How does a small helical protein hold on to a surface that is neither simply oily nor simply polar? Our target was TonB from Kordia, and at this site beta strands present backbone hydrogen-bonding groups among a tyrosine and long, charged arginines, with methionine and lysines nearby. A binder has to cover the nonpolar parts while compensating the polar groups it takes away from water. Everything said here about structures and binding comes from computed predictions, not measurements.

Here is the target: MKKFIIPALICLTVQFVFSQKATDMSTPKVSPNGTINFSVMDNAPQLEGCKSAGTVQQQNKCTAAKIENFIQQEFNNDIARSISNNSANNAIYIRFIINKQGNVENVGVRTNDSNLKAEVERIIKKLPTFSRGTHRGTNVNVSYALNLKADRLIRK

And here is the starting design, a 92-residue minibinder: SKEAYLKAKNELIEQLEKLQAKLNPDSKPYFILRQFSNALVFVKKEEFPFILDQLKDFVSAMASKIEPELLKKIEEAMEKAEKAYEEWIAEQ

The two are predicted to dock like this:
């Protein structure tokens, strides 16, 4: 246990904390199996046209907008109307993996409306291939997360 | 119990989402916090302590940027969820 080494270790960790202000902003490890969070990648997987959008932040924003637009365009009109009338404020949590080939896998959706859940699962599985993601020079599997209100995912 | 754990975890997620609502959606802290709330939604039983420890580190790093009342609620929610988890595991 660490408590008997604490005086020297605390001094080092305090200095280390000041030096590592950037690591204070670290995302969680989402999977132990080599999957890296989209938001921390050196070269994140992007949808077509977004690699040229500028900074990593601008590329990520471009891809996020394209994902939401894709969902809105693909959403079944009758289900969208039902959601708009009954479930627009439902929280929805979406997670998927972008594999080493840029293809979507392991889609998870959590929400209170089963029709919303099923429709979003269907649509996410149809996302086009992303560019391949690398992190520190290595091609990796990537986790992507969306936490939204259902209203954001349907056409008006 | 599992039910008590899930309830406490959901309350923690709600507090994190209150913090997210106060952040610039284009900011790095917003994206990181979104990943934590999403990770907690999908977390498996054995993964929860690992995710929670990382969340505590993130909240500690952000503490000076969080309203004291909200920070207190987040810290209380983390402690409550940790206790509920430990009690659930002890029942196994």
């Amino acid at each position: 246990m660490k408590k008997f080494i604490i005086p020297a270790l605390i001094c080092l960790t305090v200095q280390f904390v000041f030096s590592q202000k950037a690591t204070d902003m670290s995302t969680p490890k989402v999977s132990p199996n080599g999957t890296i969070n989209f938001s921390v990648m050196d070269n994140a997987p992007q949808l077509e046209g977004c690699k040229s959008a500028g900074t990593v932040q601008q590329q990520n924003k471009c891809t996020a907008a394209k994902i939401e637009n894709f969902i809105q365009q693909e959403f079944n009109n009758d289900i969208a109307r039902s959601i708009s009338n009954n479930s627009a404020n439902n929280a929805i949590y979406i997670r998927f993996i972008i594999n080493k080939q840029g293809n979507v896998e392991n889609v998870g959706v959590r929400t209170n409306d089963s029709n919303l859940k099923a429709e979003v699962e269907r649509i996410i599985k149809k996302l086009p291939t992303f560019s391949r993601g690398t992190h520190r020079g290595t091609n990796v599997n990537v986790s992507y997360a969306l936490n939204l209100k259902a209203d954001r995912l349907i056409r008006k | 119990s599992k039910e008590a754990y899930l309830k406490a975890k959901n309350e923690l997620i709600e507090q994190l989402e209150k913090l997210q609502a106060k952040l610039n959606p284009d900011s790095k802290p917003y994206f990181i916090l979104r990943q934590f709330s999403n990770a907690l939604v999908f977390v498996k039983k054995e993964e929860f302590p690992f995710i929670l420890d990382q969340l505590k580190d993130f909240v500690s790093a952000m503490a000076s940027k969080i309203e004291p009342e909200l920070l207190k609620k987040i810290e209380e929610a983390m402690e409550k969820a940790e206790k509920a988890y430990e009690e659930w595991i002890a029942e196994q």

The binder's second helix lay against the strands. Its Asn38 hydrogen-bonded to the target's Ile94 backbone and Asn147, while its Val41 and Phe42 rested against the target's Tyr93 and Arg110. A script chose the binder mutations, making each variant from the best design so far.

The first variant, F36V/F42R, scored far below the start. Binder Phe36 had touched target Pro28, and Phe42 had covered a target patch spanning Tyr93 to Arg95 and Gly108 to Arg110. The variant had no reliable pose, but a positive charge between those arginines was plausibly unwelcome.

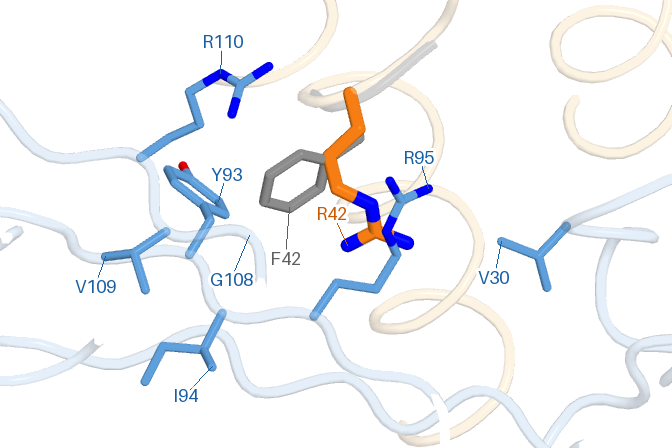
F42R laid onto the earlier pose near target Tyr93, Arg95 and Arg110, with the old side chain gray, the new one orange and target residues blue. These views use one predicted model apiece and draw its polar contacts as dashes; the discussion ignores those that don't recur across predictions.

With Q35N/N38W, predicted binding was weaker. Binder Gln35 had only grazed the target, whereas Asn38 had sat against target Ala145 and Asn147. The new contacts were uncertain, though tryptophan may have been too bulky so close to the strands.

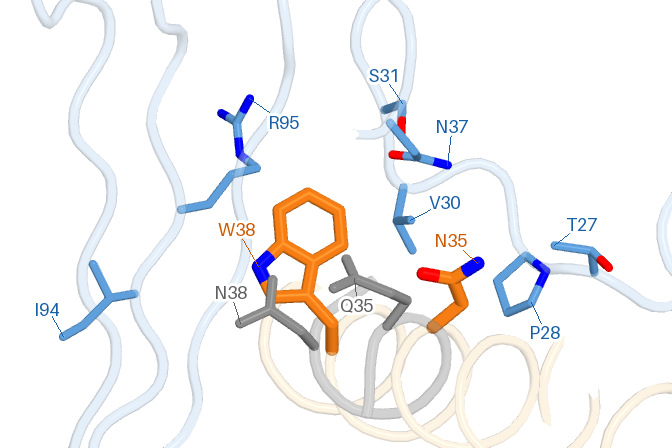
Q35N/N38W, with target Pro28, Asn37, Ile94 and Arg95.

F36V/F42Y was a poorer predicted binder than the start, and could not be placed with confidence. Since it shared F36V with the first variant, the smaller loss suggested that tyrosine, which kept an aromatic ring, suited position 42 better than arginine did.

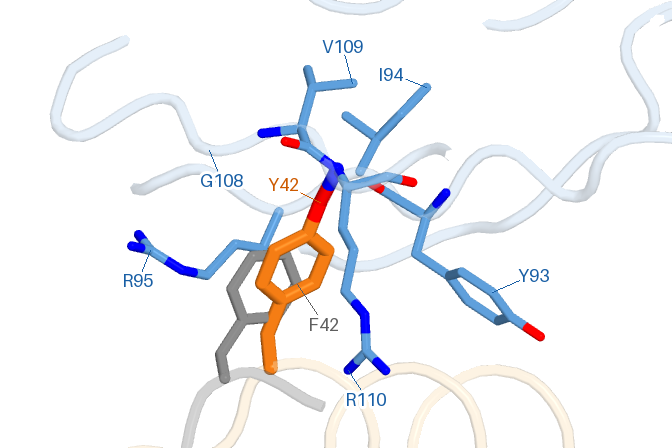
F42Y beside target Tyr93, Arg95 and Arg110.

For Q35L/F42K, the modelled interaction got far weaker. No dependable pose emerged. As with arginine, a flexible cation had replaced the binder's flat ring beside target Arg95 and Arg110, so lost packing and repulsion were reasonable suspects.

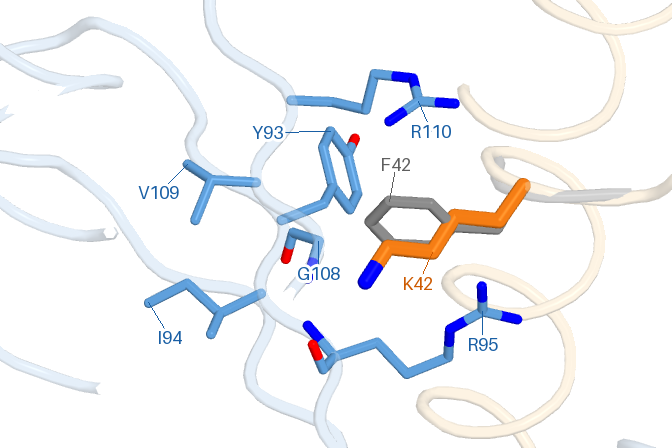
F42K laid onto the earlier pose, with target Tyr93, Arg95 and Arg110.

Next, R34T/F42Q scored below the start. Binder Arg34 had leaned on target Asn147 and hydrogen-bonded to it through its own backbone. The new arrangement was unclear; either a shorter residue there or a polar amide in place of the Phe42 ring could have cost packing.

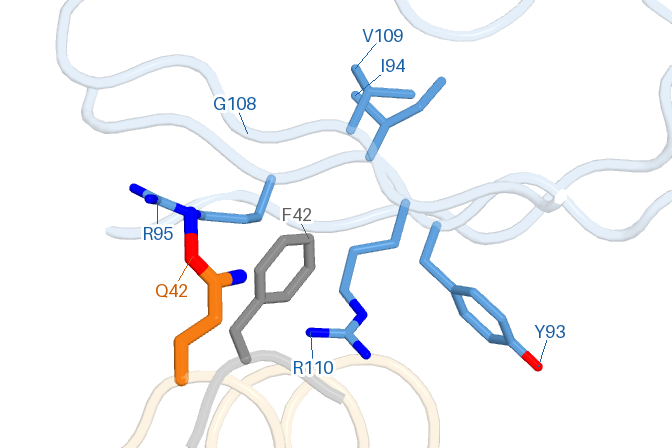
F42Q among target Tyr93, Ile94, Arg95 and Arg110.

R34Q/N38Y also weakened predicted binding. Both original residues had contacted target Asn147. A large ring at binder position 38 may again have crowded the strands, although there was no trustworthy pose to check this against.

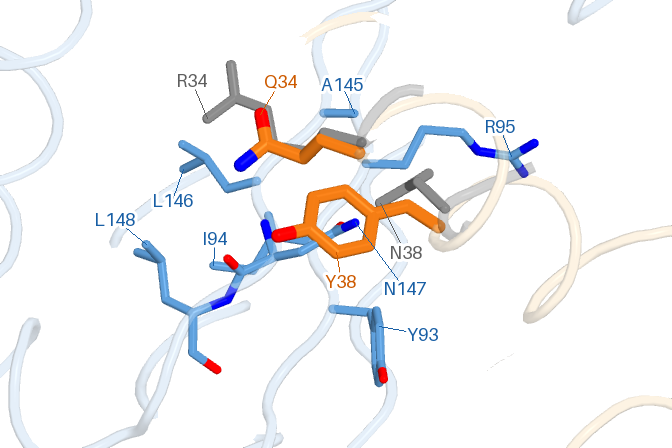
R34Q/N38Y laid onto the earlier pose, with target Ile94, Ala145 and Asn147.

N38Q/A61K gave a poorer predicted binder. Binder Ala61 had made no consistent contact, and the variant's placement was uncertain. Glutamine keeps asparagine's amide but carries it one carbon farther out, perhaps too far for the bonds to target Ile94 and Asn147. The lysine could also have contributed.

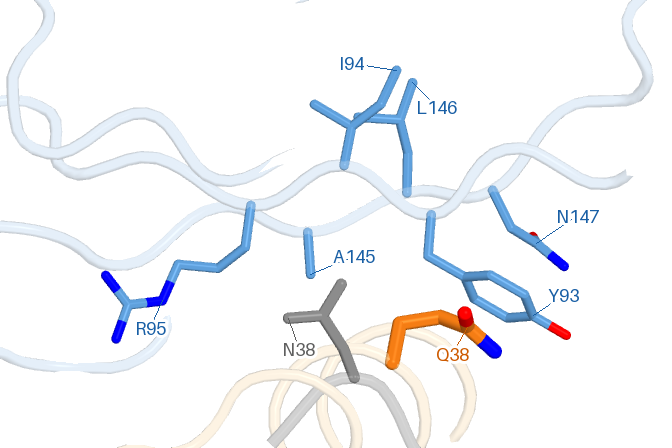
N38Q near target Ile94, Ala145 and Asn147.

With F42W/F50L, the modelled interaction got weaker. Binder Phe50 had not steadily touched the target, which pointed tentatively to position 42. Tryptophan might have been too large for that patch, but the variant found no convincing pose.

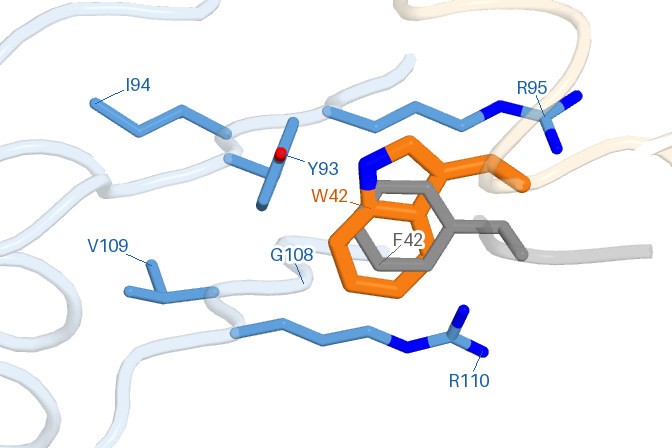
F42W with target Tyr93, Arg95 and Arg110.

E17D/K28L scored below the start, which remained the best design so far. Binder Glu17 had hydrogen-bonded to target Tyr93, and binder Lys28 had lain against target Met25. The shorter aspartate may have fallen short of the tyrosine, though the new contacts could not be established.

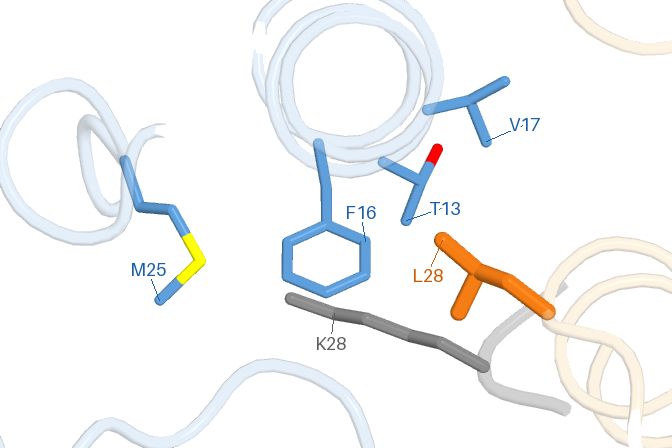
K28L with target Phe16, Val17 and Met25.

F36L/V43A left predicted binding about the same. The pose shifted: binder position 36 left target Pro28 and only brushed Asn37, while binder Arg34 gained a salt bridge to target Glu68 and a hydrogen bond to the Asn147 backbone. Binder position 43 had no steady contact either way. Gains and losses may have cancelled, and neither mutation was kept.

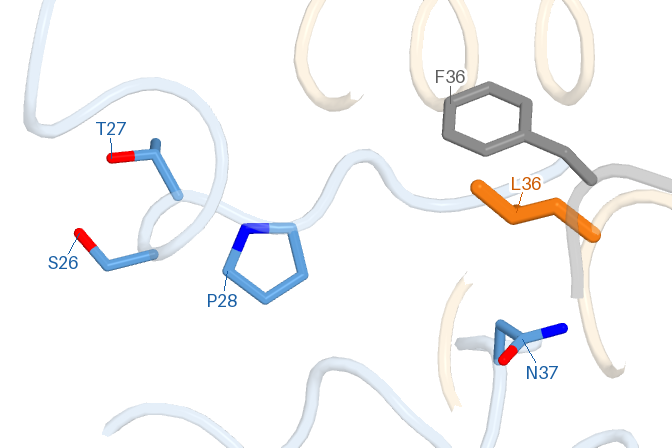
F36L near target Pro28 and Asn37.

F31M/S37I scored far above the start. Binder Met31, like the phenylalanine before it, only grazed target Ser39. Binder position 37, however, traded serine's hydrogen bond to target Asn147 for isoleucine's packing against target Tyr93. Covering an aromatic ring with hydrocarbon can be worth more than a hydrogen bond that water could also supply. That made S37I the likelier cause, although it was not tested alone. Both mutations were carried forward.

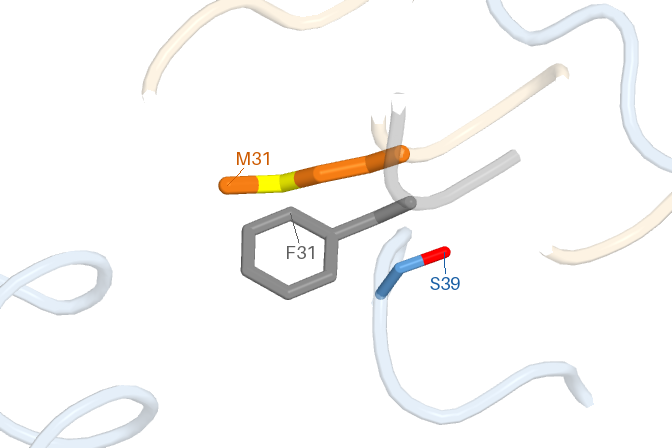
F31M beside target Ser39.

On that background, F36L/A39E made the modelled interaction stronger. Binder Ala39 had hardly reached the target, but Glu39 formed a salt bridge with target Arg95 and a hydrogen bond to Ser143. Binder Leu36 again gave up target Pro28. As the pose shifted, the binder's Glu17, Gln20 and Ile32 gained contacts with target Tyr93, Asn147 and Val40, respectively, while its Ile32 lost target Thr27 and its Arg34 lost the backbone bond to Asn147. Charge pairing, the shift or both could explain the gain, and this became the best design so far.

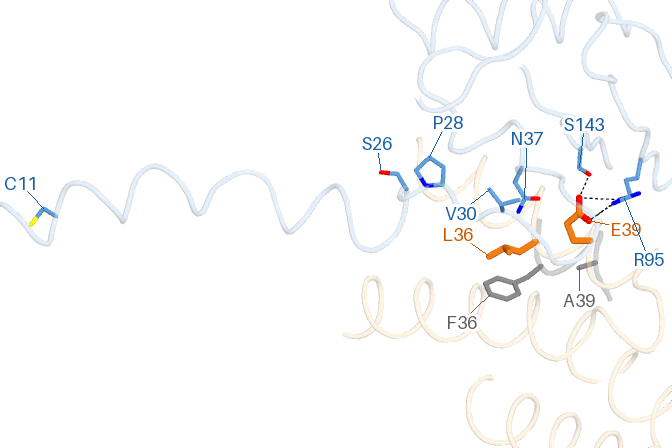
F36L/A39E with target Pro28, Asn37, Arg95 and Ser143.

F42L/E47F was a far poorer predicted binder than that design, with no reliable pose. Leucine was still nonpolar but lacked the broad ring that had covered the patch around target Tyr93. Binder Glu47's hydrogen bond to target Asn33 was also beyond phenylalanine's chemistry, so the blame could not be assigned.

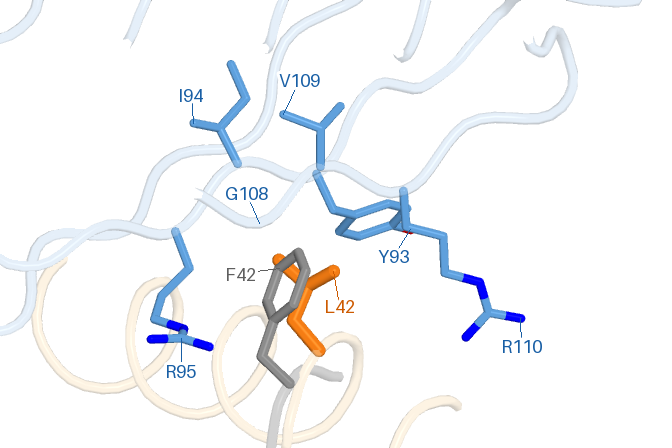
F42L among target Tyr93, Arg95 and Arg110.

With M31L/N38V, predicted binding was stronger. Binder Leu31 settled against target Ser39, which methionine had only skimmed. Binder Asn38 had been hydrogen-bonding to target Asn147 and the Ile94 and Leu146 backbones; valine simply nestled against Ala145 and Leu146. Elsewhere, binder Arg34 gained a bond to the target's Ala145 backbone and binder Asp26 packed against target Lys61, while contacts from binder Ile32 to target Ser26 and binder Gln35 to target Ser39 disappeared. A compact nonpolar fit may have outweighed the lost hydrogen bonds. Both mutations were kept.

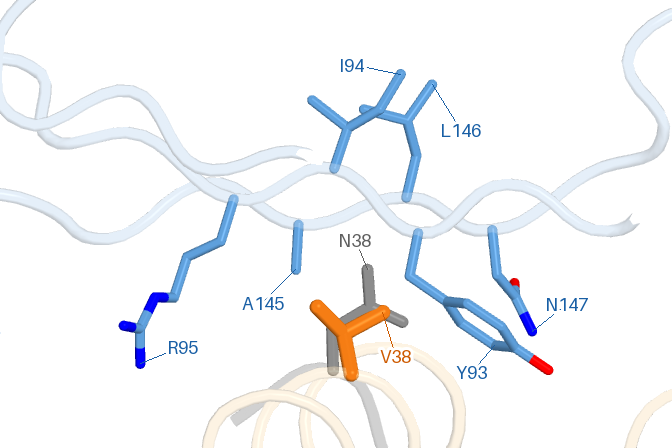
N38V with target Ile94, Ala145, Leu146 and Asn147.

V38L/D57M scored far below the best design so far. Binder Leu38 reached further, adding target Tyr93 and Asn147, but binder Ile37 lost its hold on Tyr93 and binder Asp26 lost its bond to target Gln57 and its packing against Lys61. Meanwhile, binder Asp57's salt bridges to target Lys21 and Lys29 vanished, and methionine made no steady contact in return. Crowding and lost charge pairing were both plausible causes.

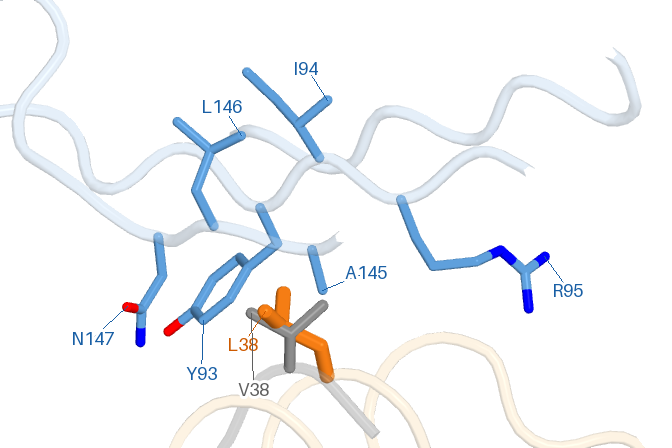
V38L with target Tyr93, Ala145, Leu146 and Asn147.

For R34N/V38N, the modelled interaction got weaker. Both asparagines hydrogen-bonded to target Asn147, and binder Asn38 regained the target's Ile94 backbone. Yet neither position now touched target Leu146, binder Glu17 and Ile37 no longer packed against target Tyr93, and binder Gln20 lost its bond to Asn147. The new polar contacts apparently did not repay those losses.

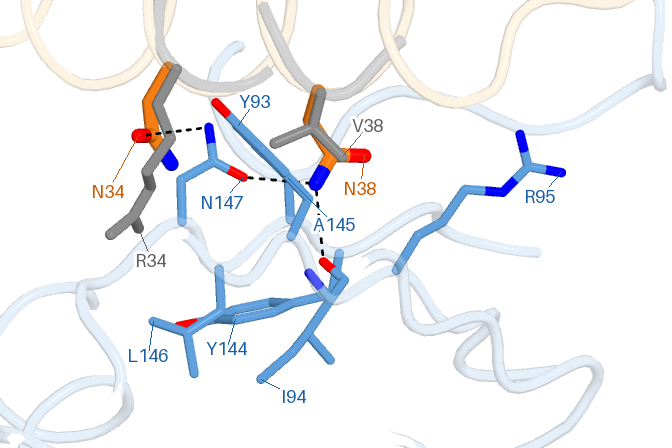
R34N/V38N near target Ile94, Ala145, Leu146 and Asn147.

Q35N/E39D scored about level with the best design so far and was not kept. Binder position 35 stayed against target Asn37 and moved its hydrogen bond from target Ser143 to Ser39, while binder Val38 lost target Leu146. Binder Asp39 made no steady contact, but Glu39 had by then been only brushing Arg95 and its neighbours on the target, so there was probably little to lose.

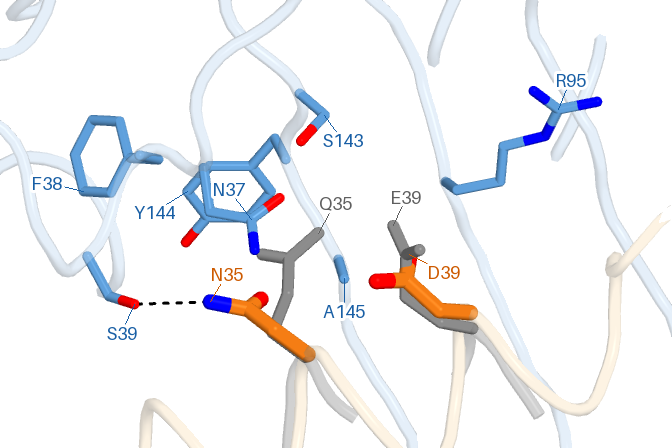
Q35N/E39D with target Asn37, Ser39, Arg95 and Ser143.

The best design overall was therefore the one produced by M31L/N38V, differing from the start by F31L/F36L/S37I/N38V/A39E. It scored far above the start, and its interface was predicted with confidence.

Here is its sequence: SKEAYLKAKNELIEQLEKLQAKLNPDSKPYLILRQLIVELVFVKKEEFPFILDQLKDFVSAMASKIEPELLKKIEEAMEKAEKAYEEWIAEQ

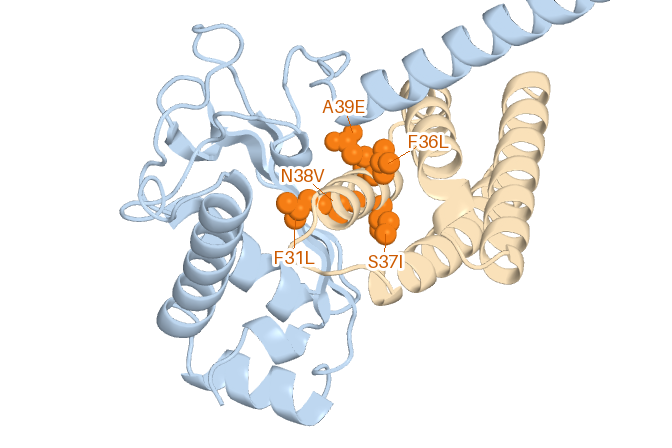
The whole final complex, with the target pale blue, the binder pale orange and side chains that differ from the start as orange spheres.

So what did this target want from a binder? Bearing in mind that mutations came in pairs, the predictions favored a closely fitted nonpolar face on the binder's second helix: Phe42 across the target patch of Tyr93, Arg95 and Arg110, Ile37 and Val41 against target Tyr93, a compact Val38 against target Ala145 and Leu146, and Leu31 against target Ser39. The binder's Ile32, Phe58 and Ala61 covered target Met25.

Around that face, the favored design placed binder Asp26 and Asp57 opposite target lysines, with binder Glu17, Gln20 and Arg34 supplying hydrogen bonds to the strands. Binder positions 35, 36 and 39 tolerated some conservative changes. The predictions argued against replacing Phe42, particularly with a positive charge, against anything bulky at position 38, against removing the acid at 57, and against giving up the packing on target Tyr93 for extra hydrogen bonds.